Designing a minibinder against an archaeal SUI1 homolog

The target is an archaeal homolog of the protein translation factor SUI1, possibly just one domain of it. Its binding site combines a lysine-bearing helix with strands and glycine-rich loops, where backbone is exposed. The binder is a helical protein of 93 residues.

Target sequence: MEICPKCGLPQQACVCEQIVKSSQKIKVTTDKKRYGKIVTVVTGFESGIDIKKISKALKNELACGGTFKENMIELQGDHRKKIKELLVKLGFDEESISE

Starting binder: GYLSFEDYYDYFYYLLKYGDPEEAFEEARSIAREVASLEFDEDDDDEDNFRFFRRLTRKAEESGSVRALSENELDNYAWFAGKFALKLRRRRG

Backbone model:
Amino acid sequence: MEICPKCGLPQQACVCEQIVKSSQKIKVTTDKKRYGKIVTVVTGFESGIDIKKISKALKNELACGGTFKENMIELQGDHRKKIKELLVKLGFDEESISE
Amino acid sequence: GYLSFEDYYDYFYYLLKYGDPEEAFEEARSIAREVASLEFDEDDDDEDNFRFFRRLTRKAEESGSVRALSENELDNYAWFAGKFALKLRRRRG
């Protein structure tokens, strides 16, 4: 049986990911570019988050282009109205997400 | 000179939205064809982006016009064209 190295529980009983996600301070902003283009910027990811997995899920759900760095995801378009809901669906606490 | 992602994105965005969209589509389609022969790193976020770029290219081809793309799809298409134009430039340079 595989044991989580952080908490010492079996992987099936481990809630470390949920705890990490609930402790995040996620910030959603927009950045305005030339010709009126808008990008949505999601920042504040700390260690313990698989940002590649989050980025892939957001791009698929929003059907948009985007890129990620170690603590930031940038998405083409203005997604302010949907992004919080999607992050909650991905396991983040609504209270840990601000605009 | 040396062009940034923003320069390529601005170029395609302007042409696809306000300039000569069918000419810009031919350029973007050529880029998609060239990128299709490249390998992506496992940690590269471009595999997902290229899948969408290829899907939108195919949609426009099958419809006979880039104008078949919705406004949101066209905005993203410009983003993809710019992204992969830069990727090709960096691999050749």

All structures and outcomes here are model predictions, untested by experiment. Each round mutates the parent sequence, the best design so far, and is compared with it.

Problem: What do Tyr9→Asp, in the binder's first helix, and Ala24→Gly, in its second, do together?

Solution: The mutant is predicted to bind more tightly and becomes the parent sequence. Tyr9 rests against target Lys37 and hydrogen-bonds to target Gln76, whereas Asp9 forms a salt bridge with Lys37. Position 24 makes no lasting target contact, so the charge pair is the likelier cause, though it is not tested alone.

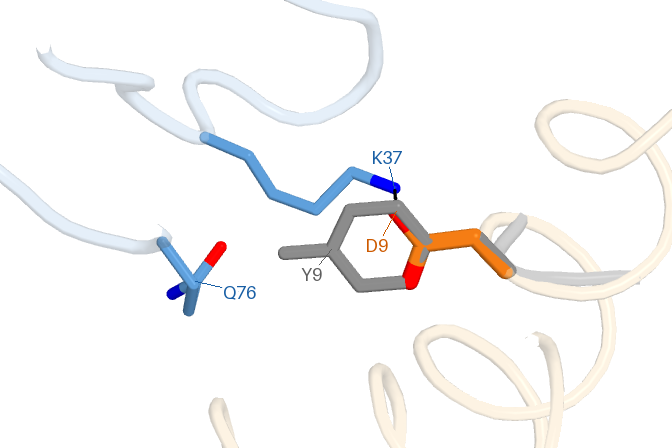
Tyr9→Asp near target Lys37 and Gln76, with the old side chain gray, the new one orange and target residues blue. These views use one predicted model apiece and draw its polar contacts as dashes; the text follows the consensus of the predictions, so the two can differ.

Problem: How does the binder respond to Asp9→Gln with Asn76→Asp, in its fourth helix?

Solution: Computed binding goes down sharply. Neutral Gln9 touches target Lys37 without a salt bridge. Binder Asn76 lies against target Cys64 and Gln76 and hydrogen-bonds to the Gly65 backbone; aspartate loses that bond and only grazes the site. Either loss could contribute.

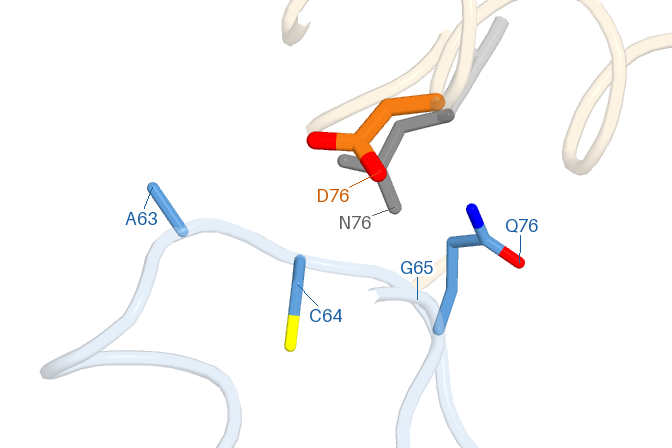
Asn76→Asp beside target Ala63, Cys64, Gly65 and Gln76.

Problem: What follows from Glu42→Gln, in a binder loop, with Asn76→Lys?

Solution: The pair comes out far behind in the prediction. Position 42 loses its backbone hydrogen bond to target Lys52. The longer Lys76 bonds to the backbone of target Leu62 and Ala63 instead of Gly65, and binder Asp45 loses hydrogen bonds as well.

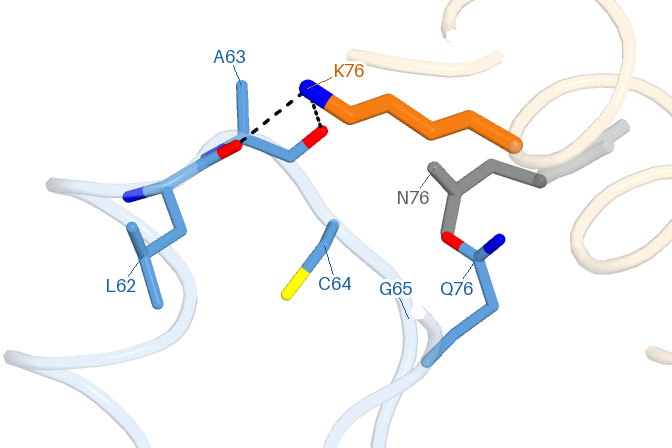
Asn76→Lys with target Leu62, Ala63, Cys64, Gly65 and Gln76.

Problem: What does Asn76→Thr do on its own?

Solution: It is predicted to impair binding severely. Threonine still touches target Cys64 but gives up the Gly65 hydrogen bond and the contact with target Gln76. This single mutation suggests that asparagine's reach and amide group suit the exposed backbone.

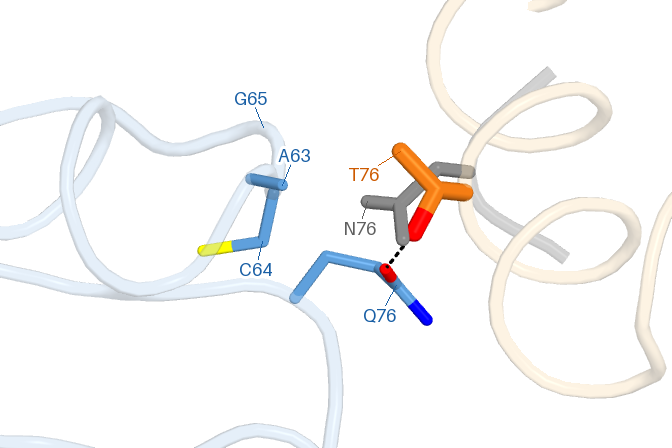
Asn76→Thr near target Ala63, Cys64, Gly65 and Gln76.

Problem: What is the effect of Tyr13→Gln in the first helix and Phe52→Met in the third?

Solution: This design is predicted to bind more weakly. Tyr13 covers target Tyr35 and Lys37, while glutamine keeps only Tyr35. Met52 contacts target Ala63 and Cys64 in place of Lys59 and Asn60. The broad rings may fit better, but their roles cannot be separated.

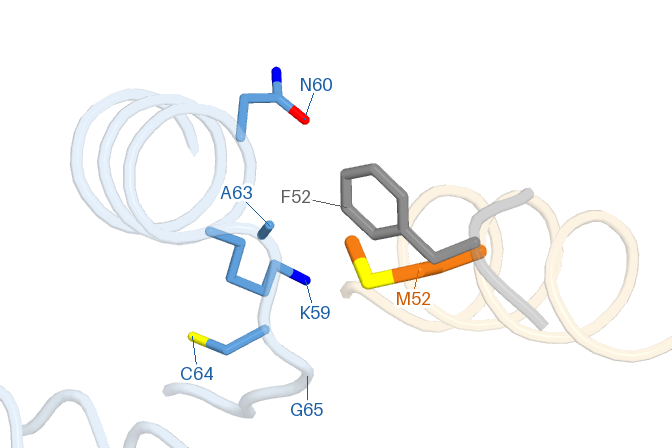
Phe52→Met among target Lys59, Asn60, Ala63, Cys64 and Gly65.

Problem: What happens with Asp75→Ser, in the fourth helix?

Solution: Computed binding goes up, and the mutation joins the parent sequence. Aspartate only brushes target Gln76, and serine lies just as lightly against Lys37, Gln76 and Gly77. The binder repositions, however: its Tyr18 bonds to the target's Tyr35 backbone and its Asp48 to target Asn60, while its Asp45 loses hydrogen bonds. A smaller, neutral side chain may permit this arrangement.

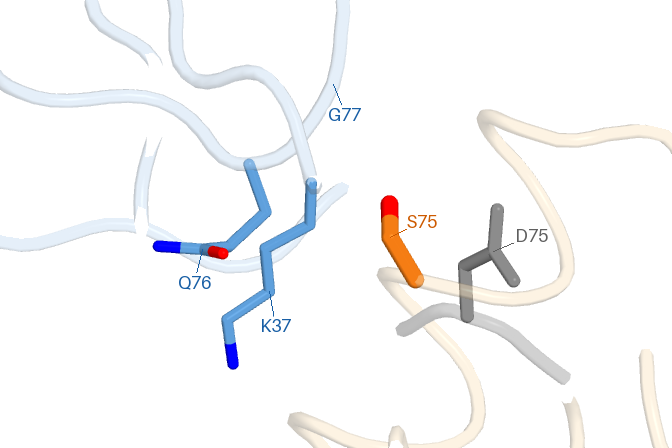
Asp75→Ser beside target Lys37, Gln76 and Gly77.

Problem: How does Phe80→Leu, further along that helix, fare?

Solution: It is predicted to destabilize the complex. The phenyl ring lies on target Cys64 and Gly65, whereas leucine makes no lasting contact. The binder moves, losing the hydrogen bonds its Tyr18 and Asp48 have just gained.

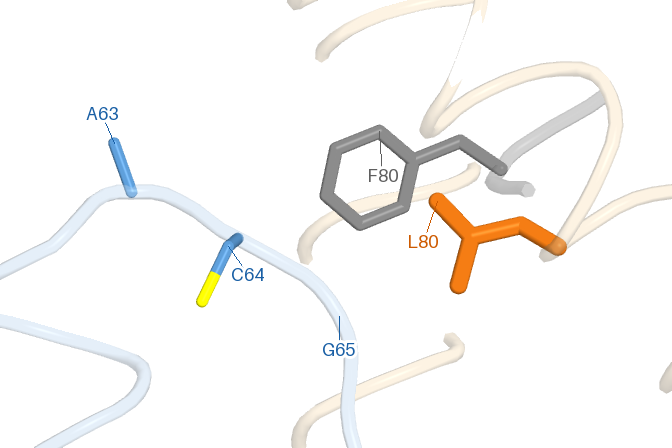
Phe80→Leu near target Ala63, Cys64 and Gly65.

Problem: What about Trp79→Ser, next door?

Solution: Serine comes out behind in the prediction. Tryptophan spans target Gly65, Gly66 and Gln76, but serine reaches only Gln76. Glycines leave the backbone open to a flat ring, so losing that cover probably explains the drop.

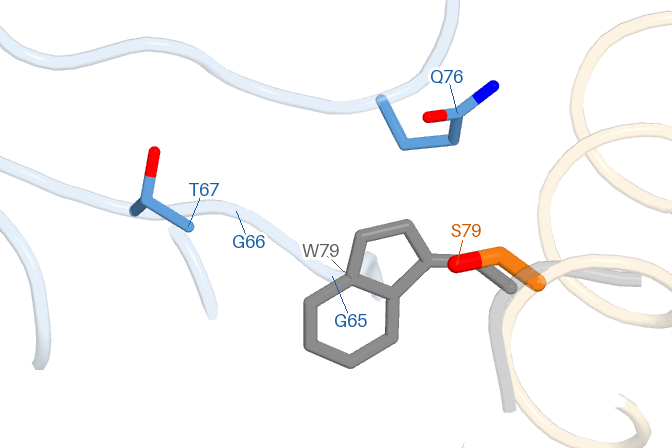
Trp79→Ser with target Gly65, Gly66, Thr67 and Gln76.

Problem: What if Phe80→Leu is combined with Arg89→Ala, near the binder's end?

Solution: The combination is predicted to bind more weakly. Leu80 again loses target Cys64 and Gly65, and the binder shifts. Neither residue at position 89 holds a target contact, and the outcome resembles that of leucine alone.

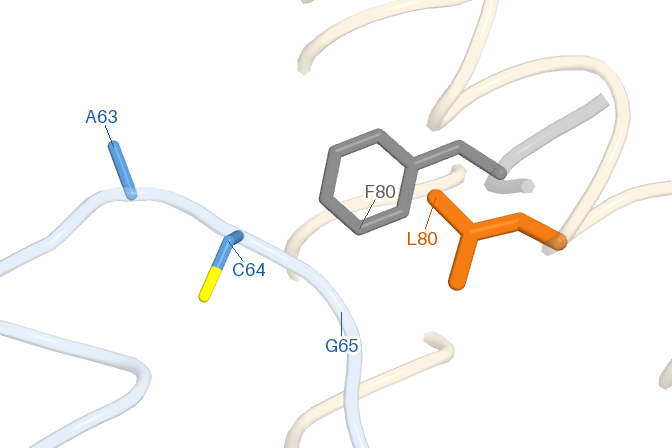
Phe80→Leu, from the double mutant, near target Ala63, Cys64 and Gly65.

Problem: How does Trp79→Phe compare with the parent sequence?

Solution: Computed binding is about the same, and the parent sequence stays. Phenylalanine covers the same target residues, Gly65, Gly66 and Gln76. Set beside the serine result, this suggests that an aromatic face matters more than tryptophan itself.

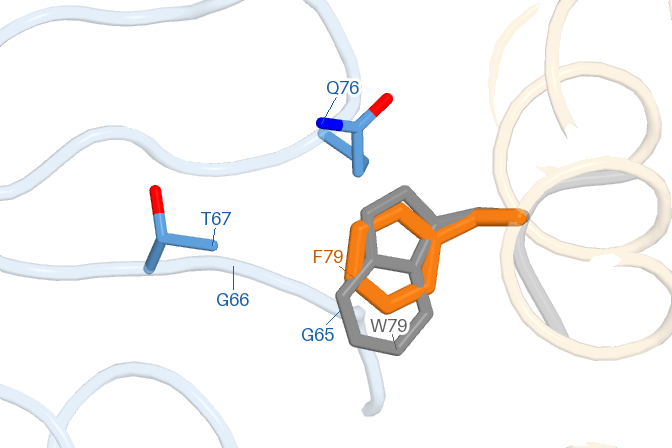
Trp79→Phe against target Gly65, Gly66, Thr67 and Gln76.

Problem: What comes of Asp9→Asn with Arg51→Ala, in the third helix?

Solution: Together they are predicted to impair binding. Asn9 replaces the salt bridge to target Lys37 with a hydrogen bond, Ala51 loses arginine's faint contact with target Asn60, and the binder settles differently. The lost charge pair is a plausible cause, but is not isolated.

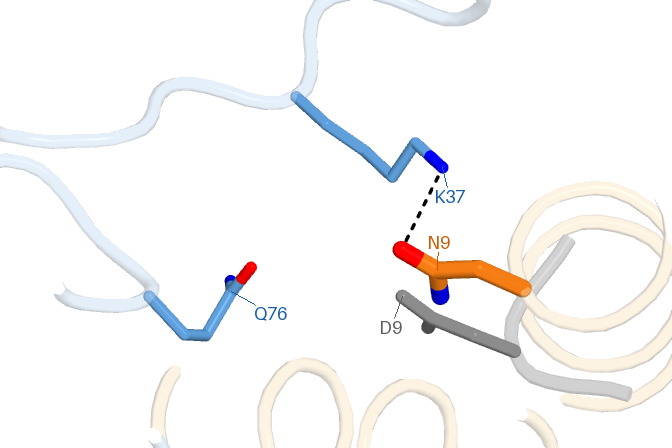
Asp9→Asn near target Lys37 and Gln76.

Problem: What do Asp10→Thr in the first helix and Asn49→Asp in the third bring?

Solution: The prediction is essentially unchanged, and neither is kept. Thr10 retains target Tyr35 but loses the Arg34 contact and the Lys37 salt bridge. Asp49 turns a glancing contact with target Lys59 into a salt bridge, so loss and gain may cancel.

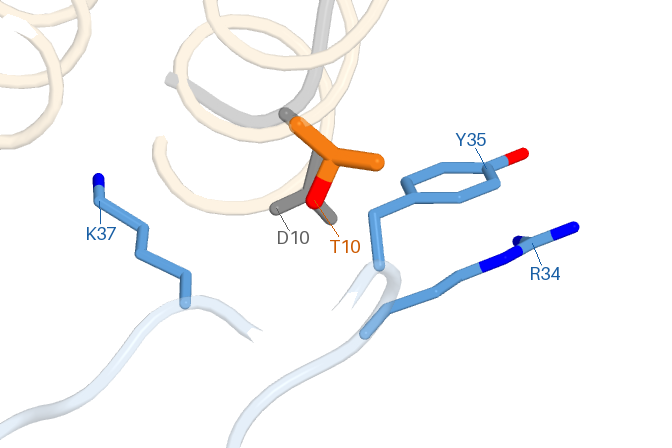
Asp10→Thr beside target Arg34, Tyr35 and Lys37.

Problem: How do Asp48→Ala and Phe52→Tyr, both in the third helix, affect the complex?

Solution: They are predicted to destabilize it greatly. Alanine loses Asp48's salt bridge to target Lys56 and hydrogen bond to target Asn60. Tyr52 keeps the ring's contacts with Asn60 and Ala63 and adds a hydrogen bond to Asn60. That makes the missing acid the likelier cause, though the added hydroxyl could also cost something.

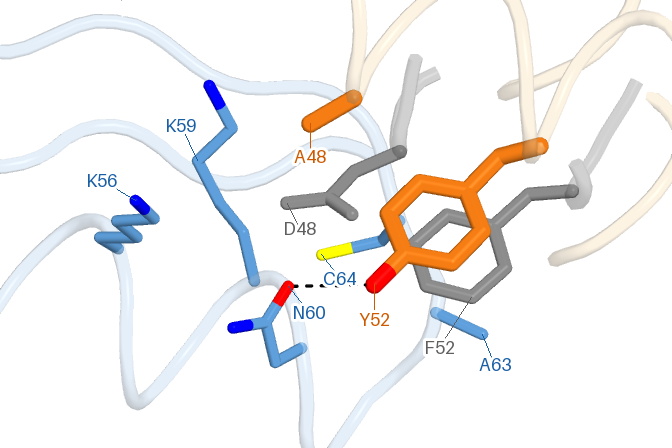
Phe52→Tyr and Asp48→Ala with target Lys56, Lys59, Asn60, Ala63 and Cys64.

Problem: What does Tyr14→Val change in the first helix?

Solution: It comes out level in the prediction and is not carried forward. Valine contacts target Tyr35 as tyrosine does, so a smaller nonpolar side chain appears sufficient.

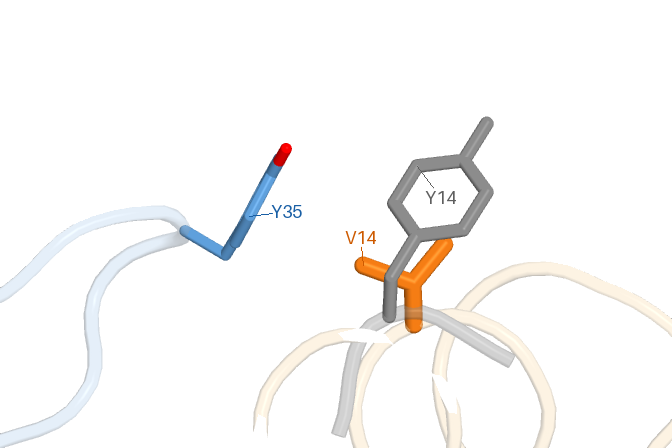
Tyr14→Val next to target Tyr35.

Problem: What results from Tyr13→Ala together with Tyr14→Gln?

Solution: Computed binding goes down. Ala13 still touches target Tyr35 and Lys37, and Gln14 still touches Tyr35, so the contacts alone do not explain this. Removing both rings may bury less nonpolar surface.

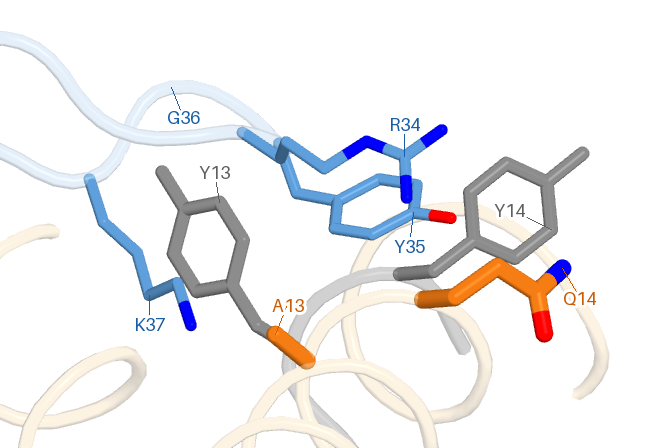
Tyr13→Ala and Tyr14→Gln along target Arg34, Tyr35, Gly36 and Lys37.

Problem: What does Ser75→Thr do?

Solution: Threonine is predicted to bind much more weakly. It sits firmly against target Lys37 and Gln76, which serine only skims, and binder Tyr18 and Asp48 lose their hydrogen bonds. Since aspartate also trails serine, this position may have room only for a very small side chain.

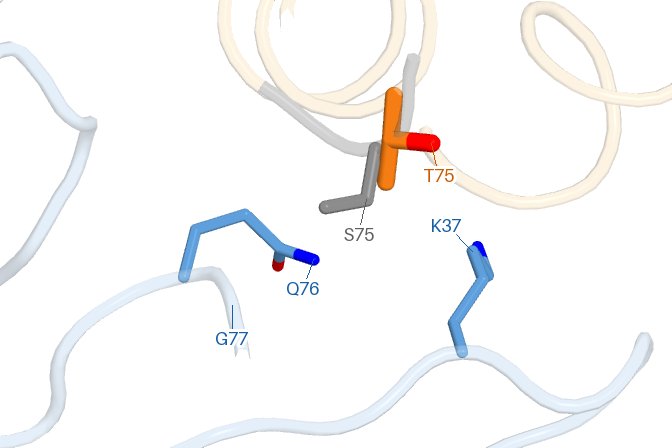
Ser75→Thr beside target Lys37, Gln76 and Gly77.

Problem: How does the binder take Tyr13→Asp with Asn76→Arg?

Solution: It falls far behind in the prediction. Asp13 keeps target Lys37 but loses Tyr35. Arg76, like lysine earlier, bonds to the backbone of target Leu62 and Ala63, abandoning that of Gly65 and Gln76, and the binder is displaced. Both mutations may contribute.

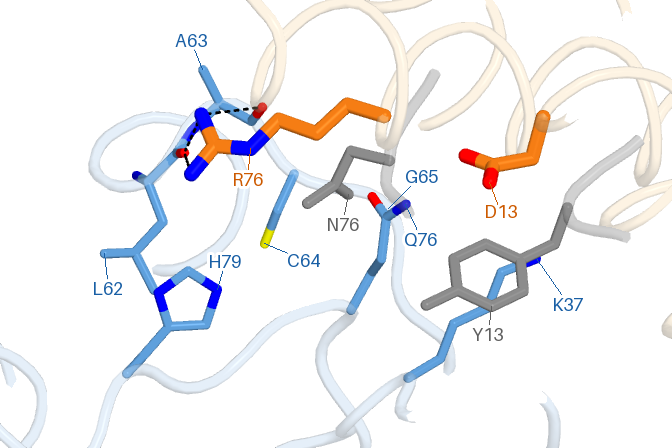
Asn76→Arg and Tyr13→Asp with target Lys37, Leu62, Ala63, Cys64, Gly65, Gln76 and His79.

Problem: What is the outcome of Phe80→Ile?

Solution: Computed binding drops steeply. Isoleucine loses target Cys64 and scarcely reaches Gly65, and the binder shifts, breaking the hydrogen bonds from its Tyr18 and Asp48. Like leucine, it seems unable to replace a flat ring on this loop.

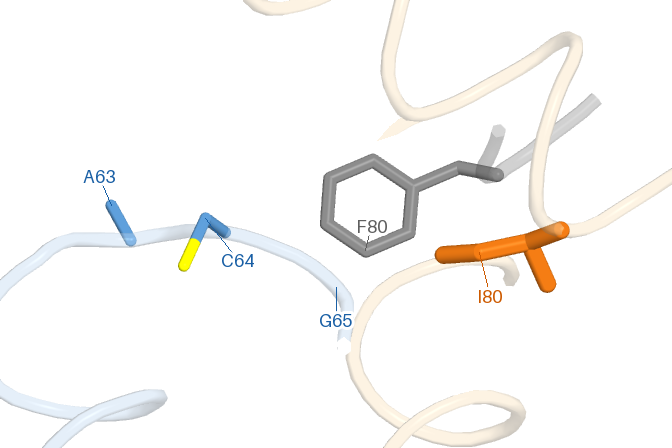
Phe80→Ile near target Ala63, Cys64 and Gly65.

The best design overall comes from the sixth round and carries Tyr9→Asp, Ala24→Gly and Asp75→Ser. It is predicted to bind far more tightly than the starting binder, and its interface is modelled with confidence.

Final binder: GYLSFEDYDDYFYYLLKYGDPEEGFEEARSIAREVASLEFDEDDDDEDNFRFFRRLTRKAEESGSVRALSENELSNYAWFAGKFALKLRRRRG

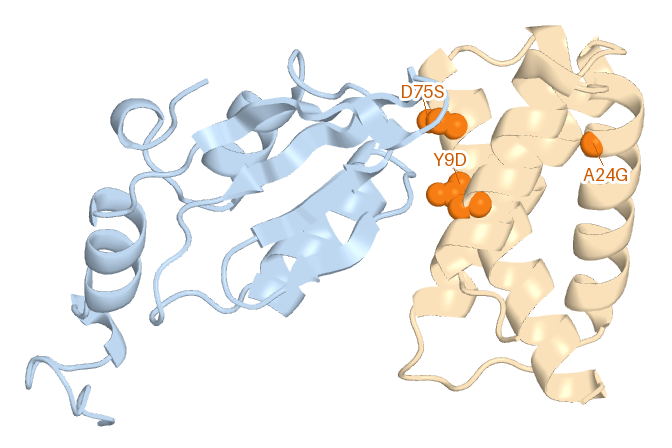
The final complex, with the target pale blue, the binder pale orange and side chains that differ from the start as orange spheres.

The predictions favor a fourth helix that fits closely over the target's exposed backbone. That means asparagine at binder position 76, hydrogen-bonding to target Gly65 and Gln76, a small serine at 75, tryptophan or phenylalanine at 79 over the target's glycines, and phenylalanine at 80 on target Cys64 and Gly65.

Around this core, they favor acids facing lysines, with binder Asp9 at target Lys37 and binder Asp48 at target Lys56, along with binder Tyr13 on target Tyr35 and binder Phe52 by target Asn60 and Ala63. These preferences are less certain because they come from paired mutations. Binder position 14 accepts tyrosine or valine.

The predictions argue against replacing binder Asn76, enlarging Ser75, shrinking position 79 to serine, or putting a branched aliphatic side chain at 80.